# Mutating a nanobody against a bacterial DUF1573 domain-containing protein

Target: MLPGEEGRITVRFNTSNYGGRQKRETVRVQTNDPAQPTLRLVVTGKVEKFVELRPAQVRLEGEAGAPLAVEVEILLNKDYPFSILGVQTQRDDAVRTELLEQCNTGENSRCIIRVENLKSTSGRYADTITVLTDNAVRPSFPIPVVGIIH

Starting nanobody, numbered sequentially: QVQLVESGGGLVQAGGSLRLACIASGRTRSLYMMAWFRQAPGKEREFVAAINLNTGSTYYGESVKGRFTISRDNAKNTVYLQMNRLKPEDTAVYFCAASNWNLVVPEYEEFYEFWGQGTQVTVSS

Predicted structure:
Amino acid sequence: MLPGEEGRITVRFNTSNYGGRQKRETVRVQTNDPAQPTLRLVVTGKVEKFVELRPAQVRLEGEAGAPLAVEVEILLNKDYPFSILGVQTQRDDAVRTELLEQCNTGENSRCIIRVENLKSTSGRYADTITVLTDNAVRPSFPIPVVGIIH
Amino acid sequence: QVQLVESGGGLVQAGGSLRLACIASGRTRSLYMMAWFRQAPGKEREFVAAINLNTGSTYYGESVKGRFTISRDNAKNTVYLQMNRLKPEDTAVYFCAASNWNLVVPEYEEFYEFWGQGTQVTVSS
Repeated sequence: MLPGEEGRITVRFNTSNYGGRQKRETVRVQTNDPAQPTLRLVVTGKVEKFVELRPAQVRLEGEAGAPLAVEVEILLNKDYPFSILGVQTQRDDAVRTELLEQCNTGENSRCIIRVENLKSTSGRYADTITVLTDNAVRPSFPIPVVGIIH
Repeated sequence: QVQLVESGGGLVQAGGSLRLACIASGRTRSLYMMAWFRQAPGKEREFVAAINLNTGSTYYGESVKGRFTISRDNAKNTVYLQMNRLKPEDTAVYFCAASNWNLVVPEYEEFYEFWGQGTQVTVSS
């Protein structure tokens, strides 16, 4: 690069877990300037939150053999409305899902998914629920699950 | 993966009945939905019926509602389509389909990952 020429640096960062938060990344650039062999570039920005989950992680804790289910409230960002097209679990043996309330665009925009434990023996497990949406900006998003069966 | 095999197709007179079966094999524990679609000559593939394998909830296309019944036998990994009061318009190749998604919109064929080869149903006047 000659003095006075314009160069381009591309920075990529993962925003999927940073909705509604400030993200900062530092990039180091090697230069041919003996007084400044390395430059630091700082990139900052605010990442908009696509959804808010209540709870943020599904926790199924209870006794083996007892009925055990929780509800997850999915709160929509007004800027990113969507409807749920389907729900899938990573495992086929841990939890079952049911859409109780489809996403609403009213004053309290939300959807509700019921998550039911399927494990009949004591132990711990993890699973991930994937929600499929009709919004091209975010066609799917995860809901993490942990189970603690006594 | 999942394999689907249809059976029960054939020739029947208008007003008659047929029962189609679809047997799923392979990794069937991950399946949430099974469905029937049909395609008549020169027409696009059309949704017929679907069933949620966990809840038993059923869904029907408007042209078959009240005449067709979808059901399942969990022990045999089999889904049935009971077709009553058949009309010549029901003549088509009937396809079984299955999905790992717990679908809210089960009529859209693009959300089904697994498909059978189809079975011919012909309804004569």

Every structure and every effect on binding described here is a computational prediction, not a measurement.

## p.Trp101Phe and p.Val104Pro

With the starting nanobody as the template, what do a smaller ring and a proline do in CDR3?

Result: The pair is predicted to weaken binding. Binder Trp101 lies across target Gly86, Val87, Gln88, Thr130 and Leu132, while binder Val104 pairs backbones with target Leu85. The variant cannot be placed reliably, but phenylalanine offers less surface and proline has no backbone NH to donate, so either could be responsible.

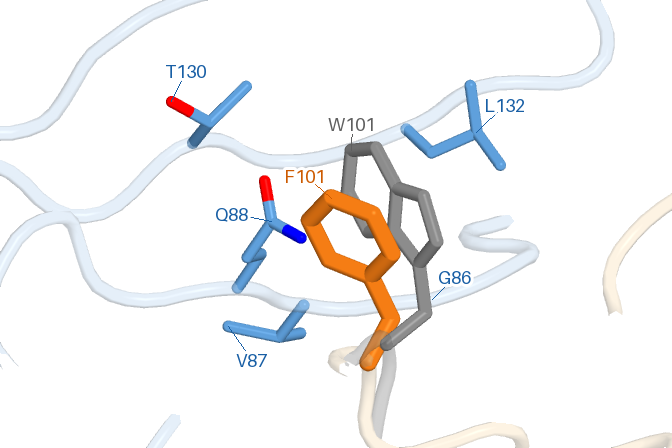
Binder p.Trp101Phe, overlaid on the template's pose (old side chain gray, new orange), beside target Gly86, Val87, Gln88, Thr130 and Leu132 (blue). Here and below, any dashes link polar atoms that lie close in one sampled model; only those that persist from model to model count as bonds in the text.

## p.Ser30Pro and p.Asn100Leu

What if small polar residues in CDR1 and CDR3 become nonpolar?

Result: Weaker binding is predicted. Binder Ser30 and Asn100 only graze target Asp92 and Gln88, respectively, and the variant's position is uncertain. Such light contacts do not explain the loss.

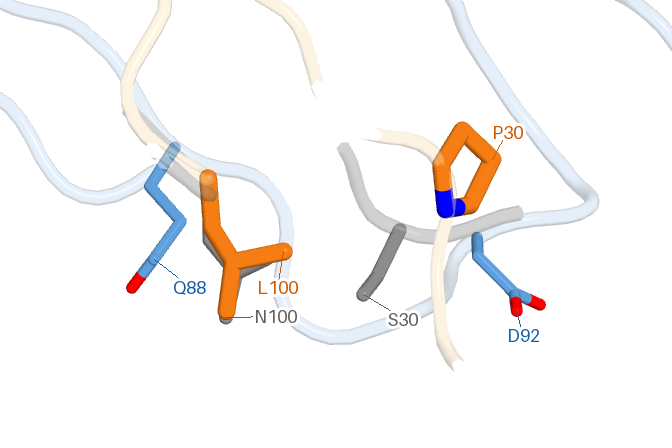
Binder p.Ser30Pro and p.Asn100Leu near target Gln88 and Asp92.

## p.Leu103Pro and p.Phe111Leu

How does CDR3 respond to gaining a proline and giving up an aromatic ring?

Result: These mutations are predicted to weaken binding. Binder Leu103 brushes target Leu85 and Gly86, and binder Phe111 rests against target Leu85 and Leu132. No dependable arrangement emerges afterward. Proline may distort the loop, or leucine may cover the hydrophobic patch less well.

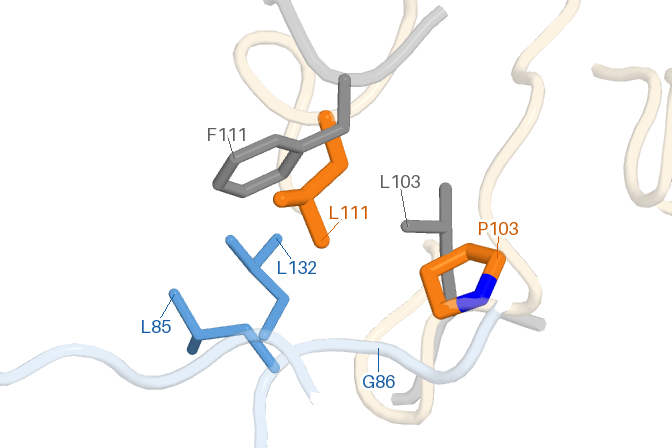
Binder p.Phe111Leu and p.Leu103Pro with target Leu85, Gly86 and Leu132.

## p.Arg27Ala and p.Arg29Lys

What follows from replacing these CDR1 arginines?

Result: Binding is predicted to weaken. Binder Arg27 forms a salt bridge with target Asp92, which binder Arg29 also touches. The new contacts are uncertain, but alanine cannot pair with a carboxylate, a plausible cost even though lysine keeps the other positive charge.

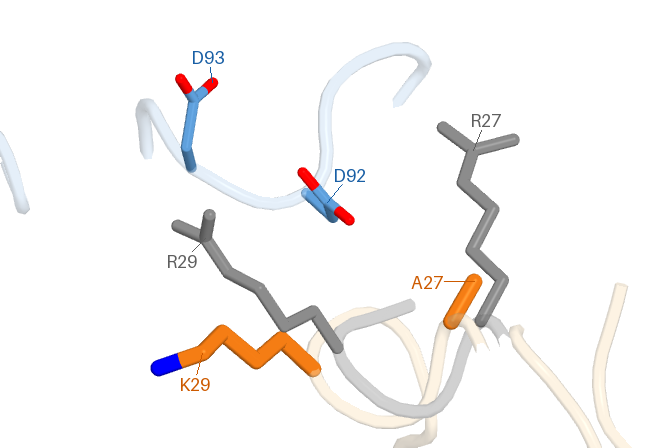
Binder p.Arg29Lys and p.Arg27Ala near target Asp92 and Asp93.

## p.Asn54Gly and p.Trp101Phe

How does Phe101 fare alongside a glycine in CDR2?

Result: This combination is predicted to weaken binding. Binder Asn54 leans on target Arg96, and glycine has no side chain to do so. The variant finds no clear placement. Both Phe101 variants fare worse, suggesting that tryptophan's broad ring matters, though neither isolates it.

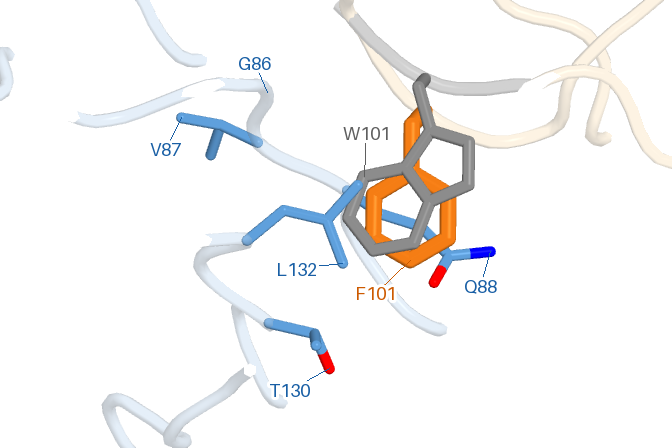
Binder p.Trp101Phe against target Gly86, Val87, Gln88, Thr130 and Leu132.

## p.Asn102Phe and p.Leu103Ile

What do an aromatic ring and a beta-branched neighbor do in CDR3?

Result: They are predicted to weaken binding. Binder Asn102 pairs backbones with target Val87 and hydrogen-bonds to target Thr97, both in strands. The variant's geometry is unresolved, but phenylalanine lacks the polar amide and may crowd this spot.

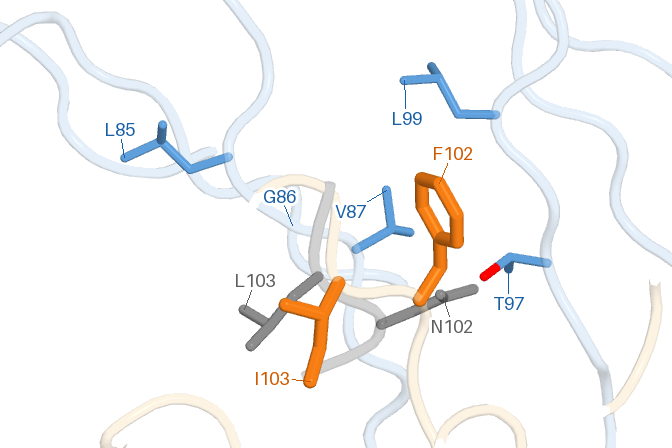
Binder p.Asn102Phe and p.Leu103Ile among target Leu85, Gly86, Val87, Thr97 and Leu99.

## p.Ser30Ile and p.Tyr32Ser

What if one CDR1 side chain grows while another shrinks?

Result: The prediction is weaker binding. Binder Ser30 skims target Asp92, and binder Tyr32 lightly meets target Thr89, Val95, Arg96 and Thr97. No trustworthy complex emerges; serine may be too short to reach those strands.

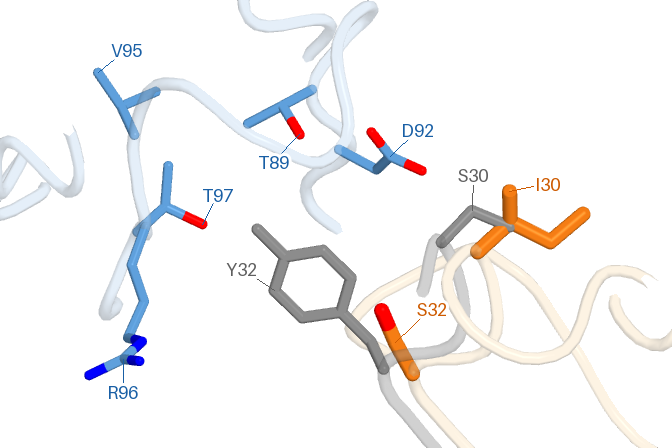
Binder p.Tyr32Ser and p.Ser30Ile with target Thr89, Asp92, Val95, Arg96 and Thr97.

## p.Asn102Phe and p.Glu113Asn

How does Phe102 fare when CDR3 also sheds a negative charge?

Result: This pairing is predicted to weaken binding. Binder Glu113 has only a glancing contact with target Gln88, and the variant cannot be positioned with confidence. Losing binder Asn102's polar contact with target Thr97 is a suspect common to both Phe102 variants.

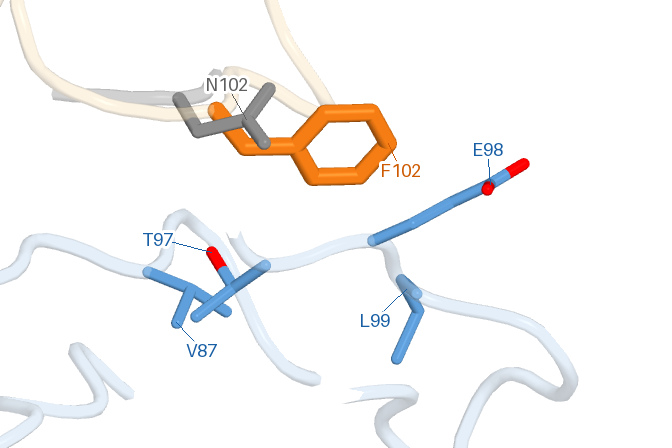
Binder p.Asn102Phe beside target Val87, Thr97, Glu98 and Leu99.

## p.Tyr32Gln and p.Val105Leu

What comes of an amide in CDR1 and a longer hydrophobic residue in CDR3?

Result: Together they are predicted to weaken binding. Binder Val105 sits against target Leu85, while binder Tyr32 skirts the target strands around Arg96. The new contacts are unclear; leucine may fit poorly, or the tyrosine ring may be missed.

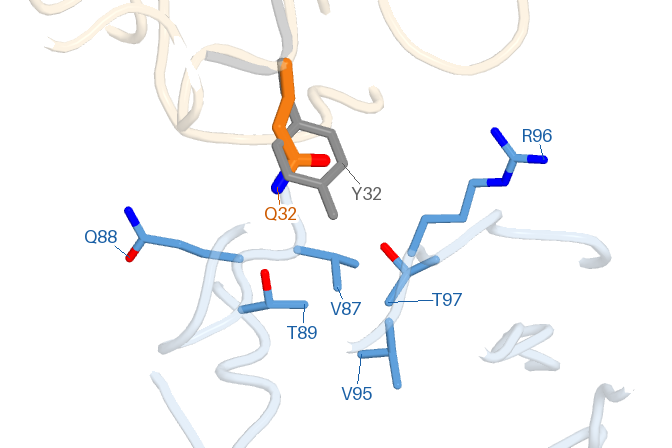
Binder p.Tyr32Gln near target Val87 to Thr89 and Val95 to Thr97.

## p.Asn54Ser and p.Val104Thr

What do small hydroxyl-bearing side chains do in CDR2 and CDR3?

Result: They are predicted to strengthen binding greatly. Binder Ser54 hydrogen-bonds to target Arg96, where asparagine merely rested. Binder Thr104 keeps valine's backbone pairing and packing with target Leu85, loses the packing against target Leu99, and adds hydrogen bonds to the target backbone at Ile84 and Leu85.

Threonine resembles valine in shape, so it probably satisfies exposed backbone groups with little rearrangement. Either mutation could drive the gain, and both enter the template.

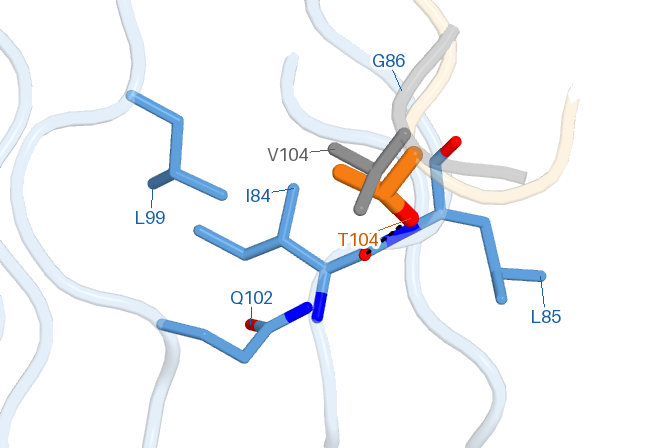
Binder p.Val104Thr with target Ile84, Leu85, Gly86, Leu99 and Gln102.

## p.Ser57Thr and p.Tyr108Arg

What about an extra methyl in CDR2 and a positive charge in CDR3?

Result: Binding is predicted to strengthen. Neither original residue holds a steady target contact. Nor does binder Thr57, and binder Arg108 only grazes target Leu85, so the contacts leave the gain unexplained. This variant becomes the template.

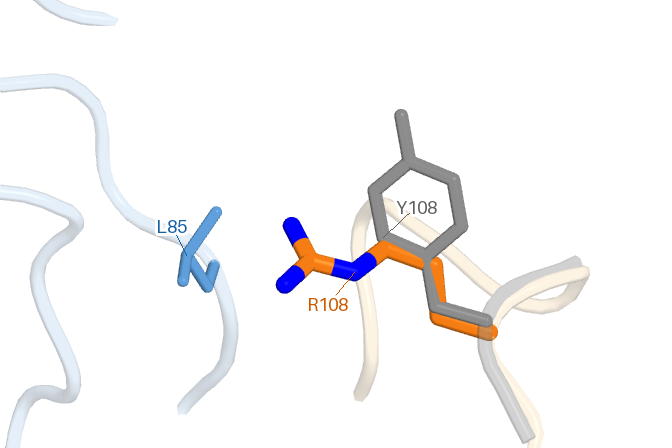
Binder p.Tyr108Arg near target Leu85.

## p.Ser30Asp and p.Leu103Pro

How does this template take an acid in CDR1 and a proline in CDR3?

Result: The pair is predicted to weaken binding sharply. Binder Ser30 brushes target Asp92, and binder Leu103 skims target Leu85 and Gly86. The variant lacks a reliable placement. Aspartate may repel Asp92, while proline may upset the backbone pairing on either side of it.

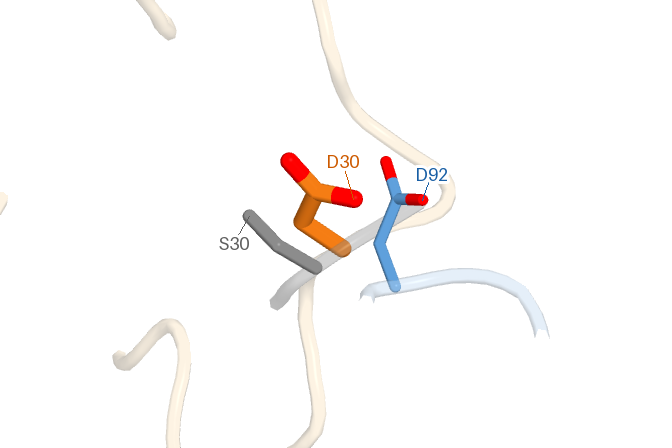
Binder p.Ser30Asp beside target Asp92.

## p.Tyr32Trp and p.Trp101Asn

What if CDR1 gains a tryptophan and CDR3 gives one up?

Result: Much weaker binding is predicted. In this template, binder Tyr32 presses against target Arg96 and hydrogen-bonds to the backbone of target Thr97. The variant's contacts are unresolved, but tryptophan lacks tyrosine's hydroxyl, and asparagine probably cannot cover the target strands beneath binder Trp101.

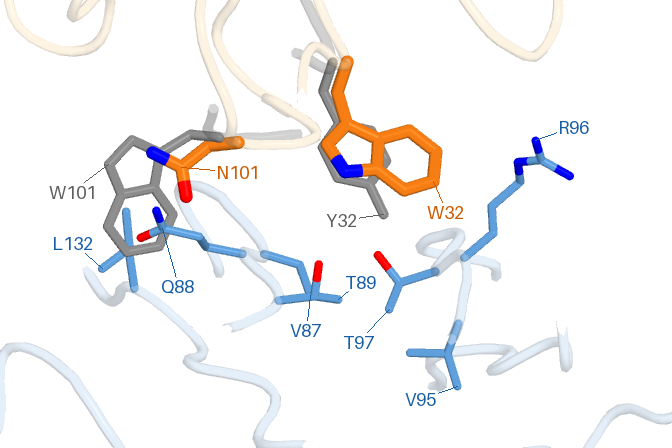
Binder p.Trp101Asn and p.Tyr32Trp with target Val87 to Thr89, Val95 to Thr97 and Leu132.

## p.Asn102Asp and p.Thr104Val

What happens when CDR3 takes an acid and returns to Val104?

Result: These mutations are predicted to weaken binding substantially. Backbone pairing with target Val87 and Leu85 survives. However, binder Asp102 loses the packing against target Val87 and the bond to target Thr97, and binder Val104 loses the hydroxyl's bonds to target Ile84 and Leu85. This fits a role for the hydroxyl, though repulsion between aspartate and nearby target Glu98 could also contribute.

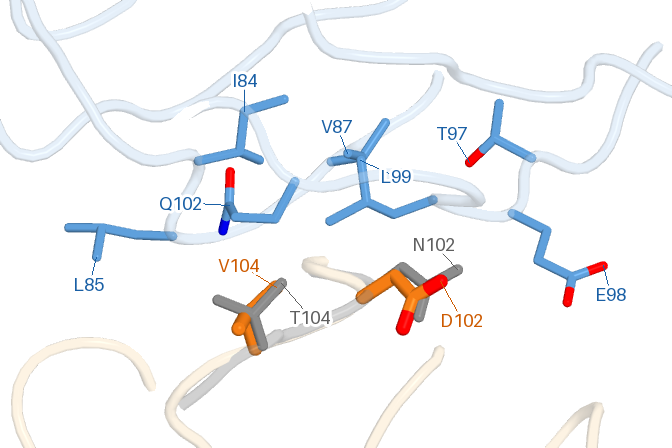
Binder p.Thr104Val and p.Asn102Asp among target Ile84, Leu85, Val87, Thr97, Glu98, Leu99 and Gln102.

## p.Asn102Ser and p.Arg108Gln

What do a shorter polar side chain and the removal of a positive charge do in CDR3?

Result: The variant is predicted to strengthen binding. Binder Ser102 keeps the backbone pairing with target Val87 and hydrogen-bonds to target Glu98, giving up asparagine's packing against Val87 and its bond to target Thr97. Binder Gln108 drops arginine's faint contact with target Leu85.

Elsewhere, binder Arg29, Leu31 and Tyr32 gain hydrogen bonds to target Asp92, Arg96 and Thr89, respectively, while binder Asn100 stops resting on target Gln88. Serine may let CDR1 settle closer, but its effect is not isolated. Both mutations are kept.

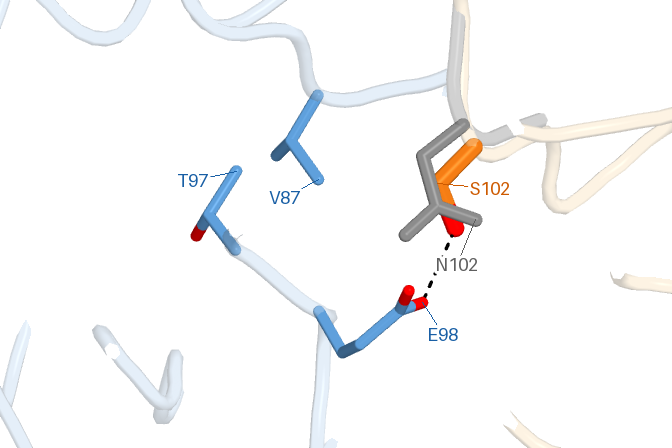
Binder p.Asn102Ser with target Val87, Thr97 and Glu98.

## What this target wants from a binder

The best design carries p.Asn54Ser, p.Ser57Thr, p.Asn102Ser, p.Val104Thr and p.Tyr108Gln. It has a confidently modelled interface and is predicted to bind far more strongly than the start.

Final nanobody: QVQLVESGGGLVQAGGSLRLACIASGRTRSLYMMAWFRQAPGKEREFVAAINLSTGTTYYGESVKGRFTISRDNAKNTVYLQMNRLKPEDTAVYFCAASNWSLTVPEQEEFYEFWGQGTQVTVSS

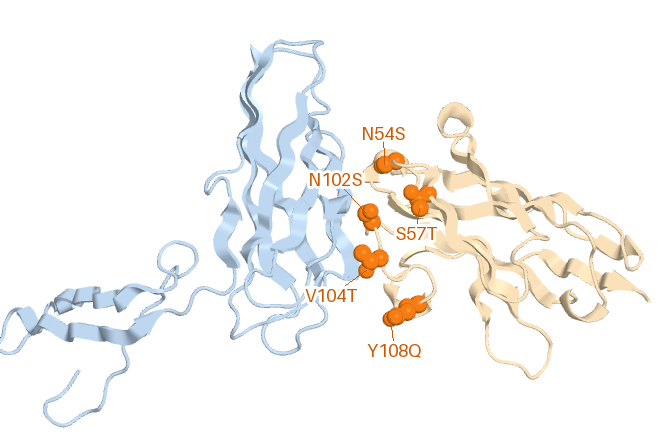
The final complex, with the target pale blue, the binder pale orange and side chains that differ from the start as orange spheres.

The predictions favor a CDR3 that pairs backbones with target Leu85 and Val87. Around that pairing, they favor a broad aromatic at binder Trp101, with binder Val105 and Phe111 covering the hydrophobic target Leu85 and Leu132.

Small hydroxyl side chains appear to suit the polar sites: binder Thr104 for the backbone of target Ile84 and Leu85, binder Ser102 for target Glu98, and binder Ser54 for target Arg96 and Glu98. In CDR1, Arg27 supplies a positive charge for target Asp92, and Tyr32 lays its ring along target Arg96 to Glu98.

Because every mutation comes paired with another, these individual preferences are inferences. The predictions disfavor variants that shrink binder Trp101, replace Tyr32 or Arg27, put proline at binder position 103 or 104, or bring bulk or negative charge to binder position 30 or 102.